# Side-chain swaps in a helical minibinder against adrenal ferredoxin

The starting design was a 92-residue minibinder of three helices, modelled against adrenal ferredoxin, a small iron-sulfur protein that carries electrons.

Target sequence: MCSEDKITVHFINRDGEKLTAKGKIGDSLLDVVIENNLDIDGFGACEGTLACSTCHLIFEDHIYEKLDAITDEENDMLDLAYGLTDRSRLGCQICLTKSMENMTVRVPDAVADARQSVDVGKNS

Starting binder sequence: SLREEARREFEELMAEIERVFAELMRENAARLSARGRAKAQRVFEFMLRLTRQRVEKQLELSARRALKFIRRQRRGERRALREMIERVIALQ

Here is the predicted structure of the unmutated complex.
Amino acid sequence: MCSEDKITVHFINRDGEKLTAKGKIGDSLLDVVIENNLDIDGFGACEGTLACSTCHLIFEDHIYEKLDAITDEENDMLDLAYGLTDRSRLGCQICLTKSMENMTVRVPDAVADARQSVDVGKNS
Amino acid sequence: SLREEARREFEELMAEIERVFAELMRENAARLSARGRAKAQRVFEFMLRLTRQRVEKQLELSARRALKFIRRQRRGERRALREMIERVIALQ
Repeated sequence: MCSEDKITVHFINRDGEKLTAKGKIGDSLLDVVIENNLDIDGFGACEGTLACSTCHLIFEDHIYEKLDAITDEENDMLDLAYGLTDRSRLGCQICLTKSMENMTVRVPDAVADARQSVDVGKNS
Repeated sequence: SLREEARREFEELMAEIERVFAELMRENAARLSARGRAKAQRVFEFMLRLTRQRVEKQLELSARRALKFIRRQRRGERRALREMIERVIALQ
């Protein structure tokens, strides 16, 4: 009950807009998006489209290296996501710690599929 | 009460998600390897855990918000589960 510390996290949306939010230590990044009503189209809001892993986020290298090891279950779900990178994790599985203060995460392109490749937004 | 209604619909959602997943797994049995079935099961268990966590957090904040979320999940669950299984099949 005494751990009500909040930290600031920045989300780079698909259009390059920086969305800044505060979250409690121990909350997941998905919790942060939902509780702050961040305007990230399709993020966690496609009704648990778990096969596409809509809480997929891309982390800075120095943050990614210090995250807890990915579990087999997260890896199984993450493997199904579109737009995977070497620094991808599921935001629902990453809980805030103090070391994440002011970190920036990027939202992968929701409609661009690197394998299918049209411009971002499908019909830009 | 609205909270009691939300809890009731939440329990119905969980039961429905389990039934739909079981149905889809049976429908796709011939297309899934043993490894693919195990992967789909593990991903499904993550989906259930995530959905439960979201609903319970929203119930603590607002029963009205929780009901909206539950009903939205109910409308899209079959499609989401089907898509997950198709991704597993495609990648196995």

All structures here were computed, and every verdict on binding came from a predicted interface score rather than a measurement.

The binder met the target through helices 2 and 3. On helix 2, V43 lay against target D76, M77 and L80, F46 against target E73, E74 and M77, and M47 against target L50. Around them, binder K39, R42, R49 and K57 formed salt bridges with target D79, D76, E73 and D31, respectively.

On helix 3, binder R87, V88 and L91 gathered around target L80, with R87 also hydrogen bonding to its backbone and touching target Y82. Binder R72 paired with E47 in a target loop, and binder Q73 hydrogen bonded to the backbone of G48 in the same loop.

Each candidate was made from, and compared with, the parent sequence, meaning the best design up to that point. Swaps always refer to binder positions.

## L50R+R54K+K57H+R65Y

This candidate was predicted to bind far worse and was dropped. In the parent sequence, binder K57 had paired with target D31, binder L50 and R54 had only grazed target Q93 and G48, and R65 had held no steady contact. The candidate could not be placed on the target with confidence. Histidine is mostly uncharged at neutral pH and would replace the K57 salt bridge poorly, while arginine put a charge at a formerly hydrophobic position. Either could have contributed.

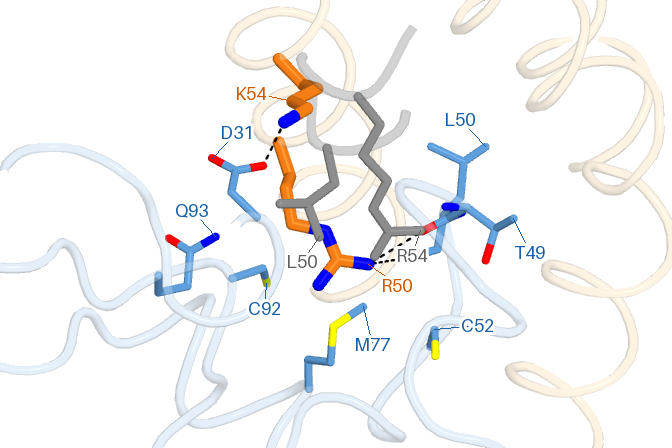
Close-up of L50R and R54K, with old side chains in gray, new ones in orange and target residues, including D31, T49, M77 and Q93, in blue. In every panel, a dashed line is a polar contact in that particular model; the description keeps to bonds found in a majority of the models.

## F46A

F46A was predicted to be severely deleterious. The phenylalanine on helix 2 had covered target M77 and rested against target E73 and E74, and with alanine no reliable pose emerged. An aromatic ring can bury both a methionine and the nonpolar stems of glutamates, which a methyl group cannot reach. The ring therefore appeared to be an anchor, and it stayed.

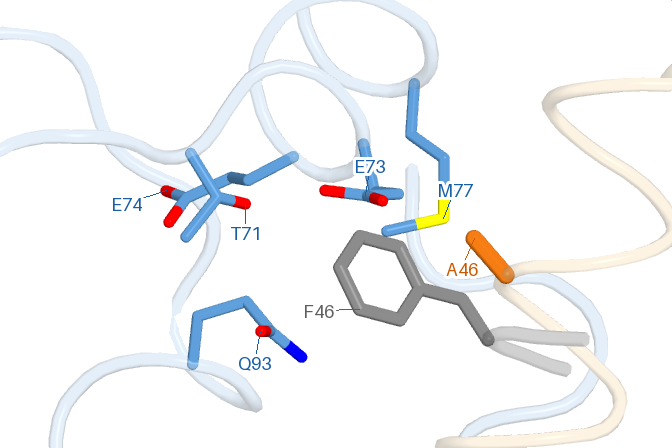
Close-up of F46A with target E73, E74, M77 and Q93.

## R65Y

Taken alone, R65Y was predicted to be neutral, and the parent sequence was retained. Neither arginine nor tyrosine at this helix 3 position engaged the target consistently. This made the swap an unlikely explanation for the first candidate's result.

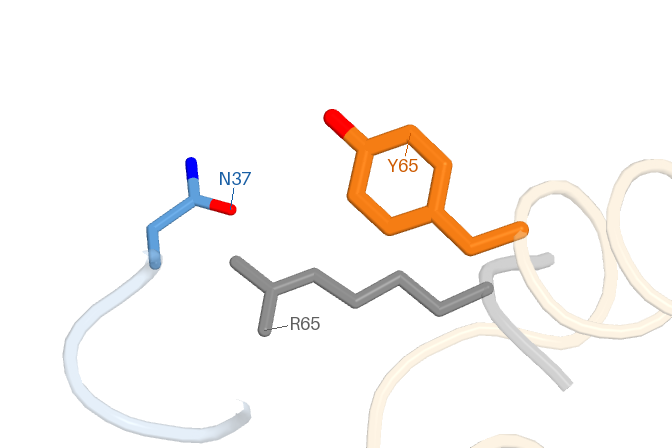
Close-up of R65Y with target N37.

## E45F+Q58R+Q73H+R87H

The modelled interface deteriorated sharply with these swaps, which were discarded. Binder E45 and Q58 had made no lasting contact, but Q73 had hydrogen bonded to the backbone of target G48, and R87 had bonded to the backbone of target L80 while lying against L80 and Y82. The candidate had no dependable pose. A short, rigid histidine may have been unable to reproduce those backbone bonds, although no single swap could be blamed.

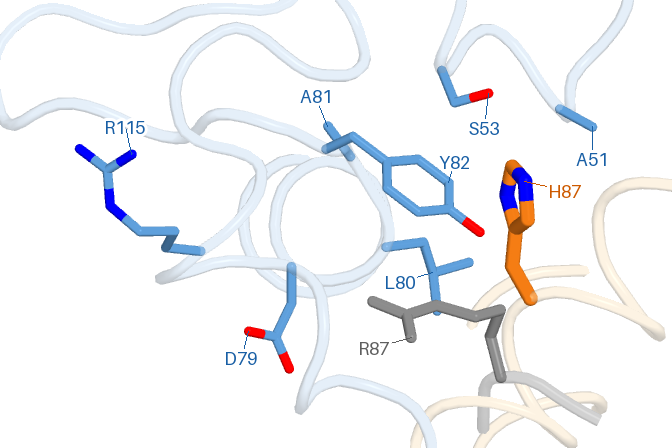
Close-up of R87H with target D79, L80, A81 and Y82.

## V43W

V43W was far inferior by the score and was not kept. Valine on helix 2 had nestled among target D76, M77 and L80, whereas the tryptophan version found no convincing placement. Both side chains are hydrophobic, so size was the likely problem. A bulky indole where the helices approached closely would tend to hold them apart.

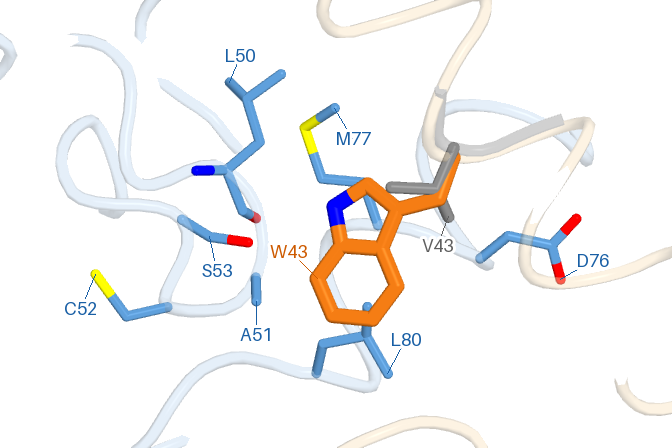
Close-up of V43W, laid onto the earlier design's pose, with target D76, M77 and L80.

## A80H

This swap was predicted to be beneficial, and the candidate became the parent sequence. Alanine on helix 3 had only brushed target T49 and A51, while histidine packed against target L50. The larger side chain probably filled space beside the target loop that alanine had left open. The gain came even though binder R72 stopped packing against target E47.

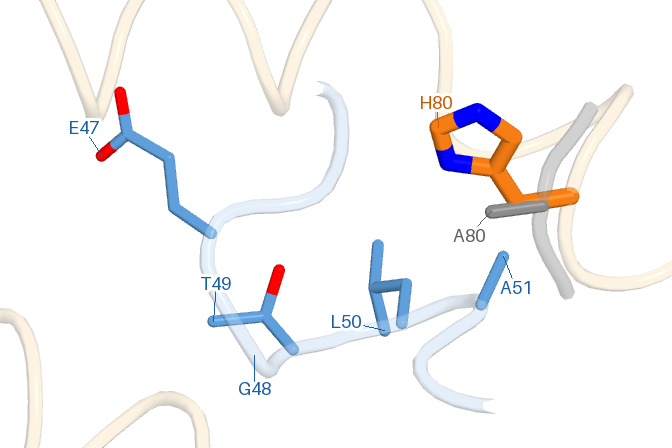
Close-up of A80H with target T49, L50 and A51.

## T51R

T51R was predicted to bind worse, so threonine remained. The threonine on helix 2 had rested on target T49. Arginine kept that contact and added a hydrogen bond to the same residue, and binder M47 also came to touch it. These contacts did not explain the decline, a reminder that an extra hydrogen bond need not improve a prediction.

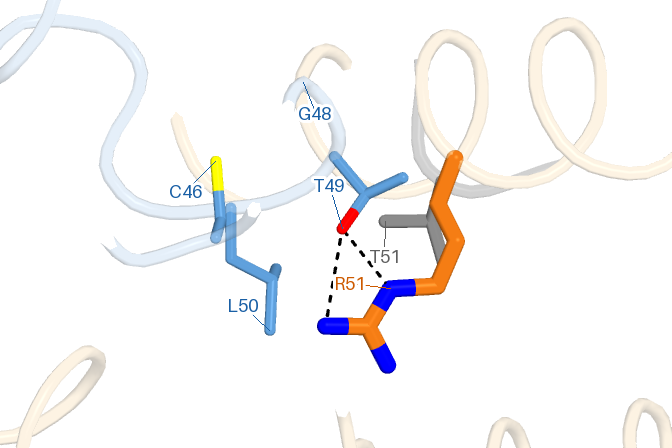
Close-up of T51R with target C46, G48, T49 and L50.

## M47W

M47W was predicted to be highly damaging and was rejected. Methionine on helix 2 had packed against target L50 and M77. Tryptophan still touched both, but the binder shifted, and its R54 lost the salt bridge it had made with target D31 in the parent sequence. Flexible methionine can adapt to the space between two hydrophobic residues, whereas the rigid ring seemed to fit only by moving the binder.

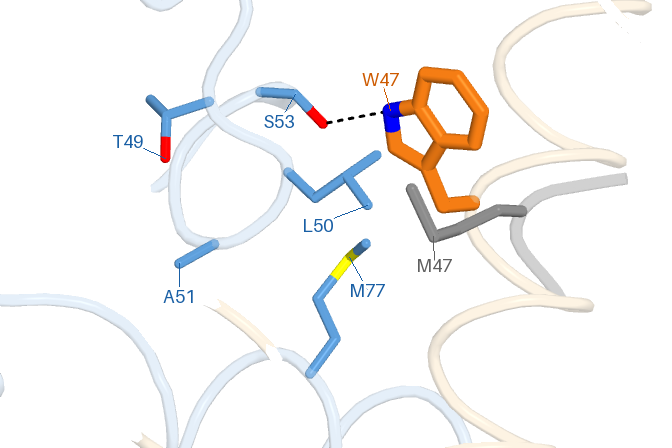
Close-up of M47W with target T49, L50, A51 and M77.

## R42H+M47H+Q58N+V88R

Predicted binding was much worse for this combination, and the parent sequence stood. Binder R42 had paired with target D76, M47 had lain against target L50 and M77, and V88 against target L80, while Q58 had lacked a steady partner. No trustworthy pose remained. Removing a charge partner and placing polar groups against hydrophobic target residues were both plausible causes, but their effects could not be separated.

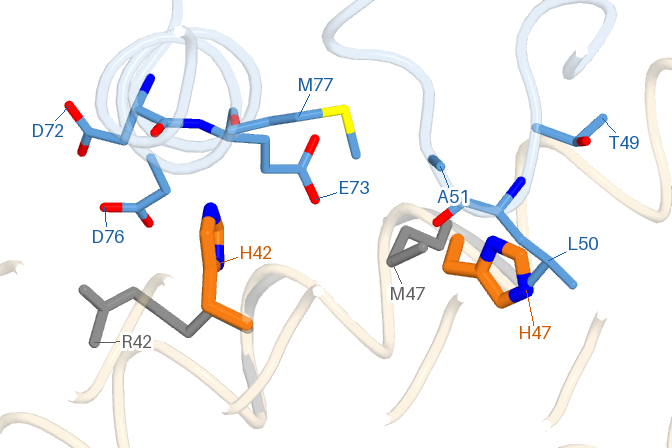
Close-up of M47H and R42H, laid onto the earlier design's pose, with target L50, E73, D76 and M77.

## M47L+Q73T+V88F+L91Y

These swaps were predicted to be strongly deleterious and were set aside. Before the change, binder M47 had touched target L50 and M77, Q73 had hydrogen bonded to target T49, and V88 and L91 had both leaned on target L80. Afterwards the binder could not be positioned reliably. The new side chains were largely hydrophobic, so shape may have mattered more than polarity. Two aromatic rings could have crowded target L80, leucine branches where methionine does not, and threonine has less reach than glutamine.

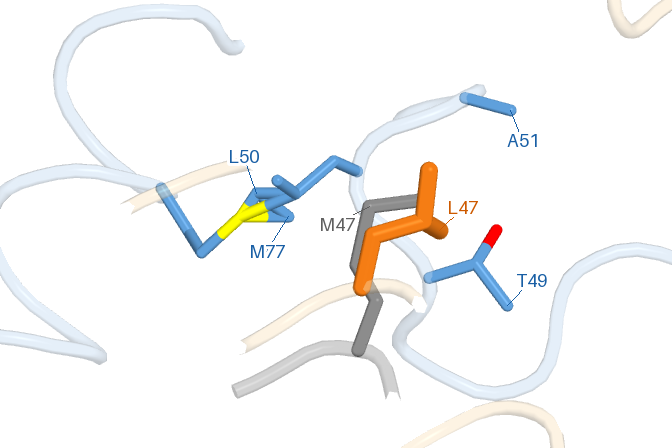
Close-up of M47L with target T49, L50, A51 and M77.

## T51R+Q58E+E60R+H80I

This set was predicted to be tolerated, with no clear gain, and was not carried forward. The pose shifted, and binder position 80 traded target L50 for C46. Binder position 51 went from packing on target T49 to skimming C46, the new E58 just reached target I34, and position 60 stayed without a steady partner.

Elsewhere, binder L50, R54 and R72 gained packing against target C92, I34 and E47, respectively. Binder M47 lost target L50, and R54 lost its salt bridge to target D31. Gains and losses may have balanced, and the predicted cost of T51R evidently depended on its setting.

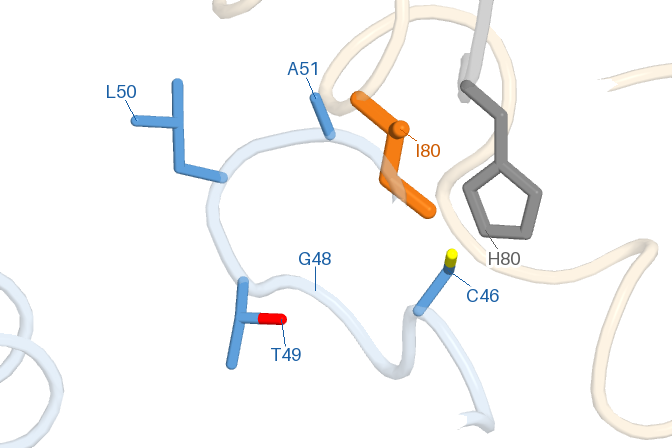
Close-up of H80I with target C46, T49, L50 and A51.

## R54K

R54K was about level with the parent sequence by the score, so arginine stayed. Lysine on helix 2 preserved the salt bridge to target D31 but not arginine's packing against target L30. Binder K39 gained a salt bridge to target D76 and R72 packed on target E47 again, while F46 lost touch with target Q93. Either positive side chain seemed adequate here. With R65Y also neutral alone, suspicion for the first candidate fell on L50R, K57H or the combination.

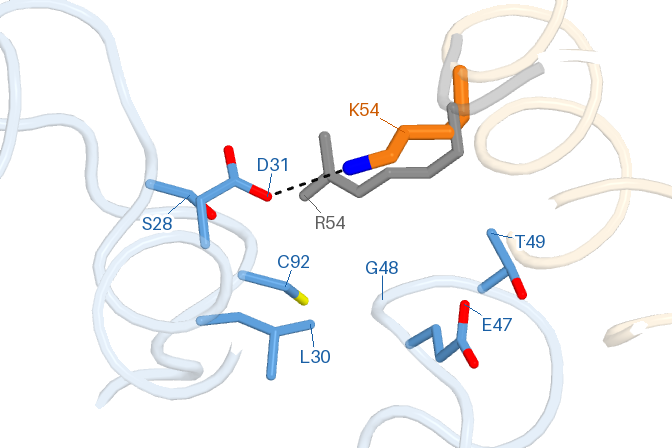
Close-up of R54K with target S28, L30 and D31.

## M14R+Q53E+L61K+R82Q

The modelled interface improved, and all of these swaps entered the parent sequence. None of the original residues had contacted the target steadily, and the same held for the new R14, E53 and Q82. Binder K61 on helix 2, however, formed a salt bridge with target E35, extending the run of positive residues along the acidic target helix that also carries D31. This was the most visible explanation, although L61K was never tried alone.

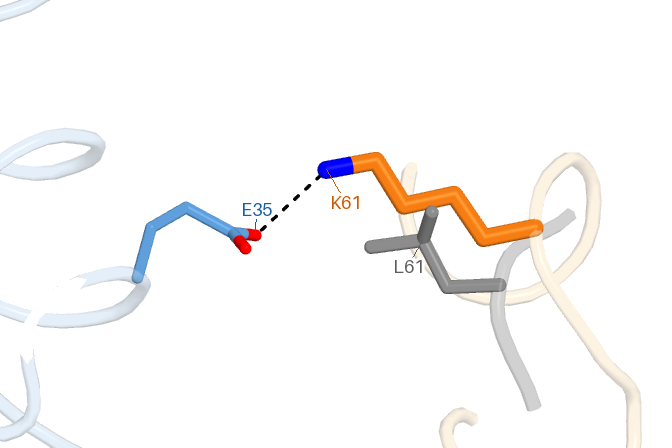
Close-up of L61K with target E35.

## Q73Y+E77Y+E86Y+R87Y

This candidate was predicted to bind far worse and went no further. Binder Q73 had been hydrogen bonding to the backbone of target G48, T49 and L50, and R87 had held target L80 and Y82. Binder E77 had only grazed target L50, and E86 had no regular contact. With the tyrosines, the pose became uncertain. Stiff rings probably could not mimic flexible hydrogen-bonding side chains. This echoed the earlier candidate that replaced both Q73 and R87, though neither position was isolated.

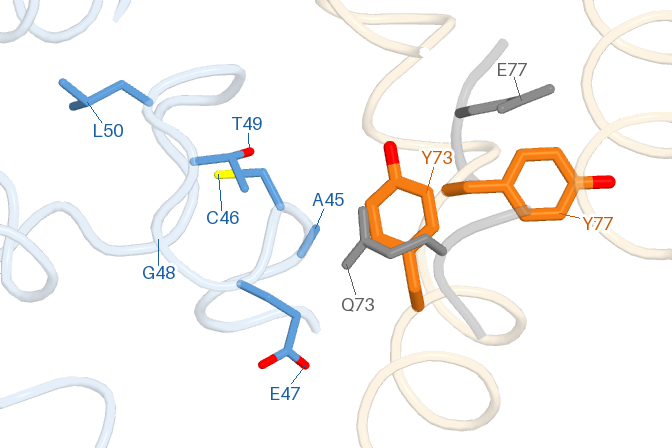
Close-up of Q73Y and E77Y with target C46, G48, T49 and L50.

## I17M+R49K+E86D+A90E

These swaps were predicted to be advantageous and were adopted. Methionine at position 17 on helix 1 kept isoleucine's contact with target L50, and binder K49 kept the salt bridge to target E73. Binder position 86 still had no steady contact, while the new E90 lightly touched target Y82.

Binder R87 gained a hydrogen bond to the backbone of target A81, and Q73 exchanged a backbone bond at target T49 for one to that residue's side chain. Binder L81 lost contact with target L50. Small adjustments in fit may have added up, but the contacts did not single out a cause.

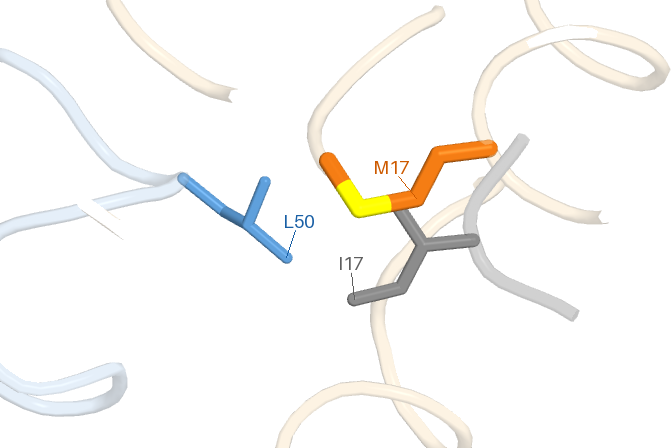
Close-up of I17M with target L50.

## K39H+R54N+E77T+V88L

The candidate was markedly inferior by the score, leaving the parent sequence unchanged. Binder K39 had formed salt bridges with target D76 and D79, and R54 with target D31. Binder V88 had packed on target L80, while E77 had only brushed target L50. The new sequence yielded no credible pose. Unlike R54K, these swaps removed positive charge facing the acidic surface, a plausible cause, though the larger leucine at position 88 might also have interfered.

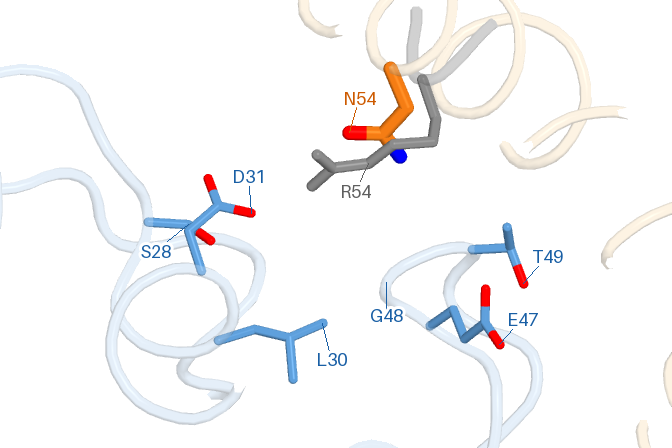
Close-up of R54N with target S28, L30 and D31.

## The final design

The best design combined A80H, M14R+Q53E+L61K+R82Q and I17M+R49K+E86D+A90E. It was predicted to bind far better than the starting design, and its interface was modelled with confidence.

Final binder sequence: SLREEARREFEELRAEMERVFAELMRENAARLSARGRAKAQRVFEFMLKLTRERVEKQLEKSARRALKFIRRQRRGERRHLQEMIDRVIELQ

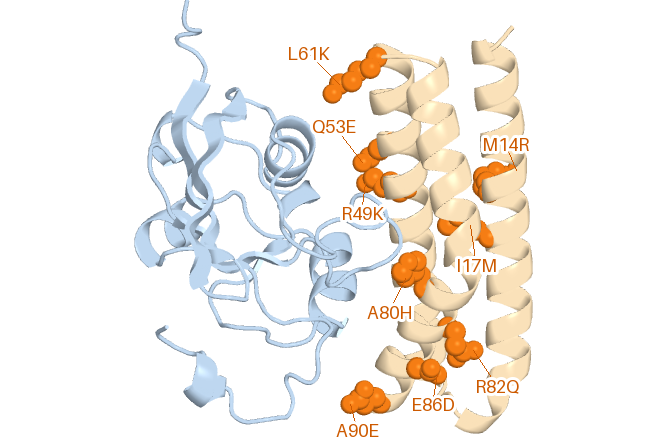
The final complex, with the target in pale blue, the binder in pale orange and side chains that differ from the start as orange spheres.

## What the target wanted from a binder

The predictions favored closely fitted hydrophobic side chains over target L50, M77 and L80. Single swaps gave the clearest evidence, supporting an aromatic ring at binder position 46, a compact valine at 43 and a flexible methionine at 47. Histidine at binder position 80 did better than alanine beside target L50. Binder M84, V88 and L91 covered target L80, and every candidate that enlarged V88 fared badly, always alongside other swaps.

Around this core, the predictions favored positive charge. Binder K39 and R42 faced target D76, with K39 also reaching D79, while K49 faced target E73, R54 and K57 faced D31, K61 faced E35, and R72 faced E47. Lysine and arginine both served at binder positions 49 and 54. Flexible hydrogen-bond donors at binder Q73 and R87 engaged the target loops around T49 and A81, although the evidence for keeping them came from combined swaps.

The changes to avoid, by these predictions, were tryptophan at binder position 43 or 47, loss of the F46 ring, T51R on its own, and combinations that stripped away salt bridges or backbone hydrogen bonds.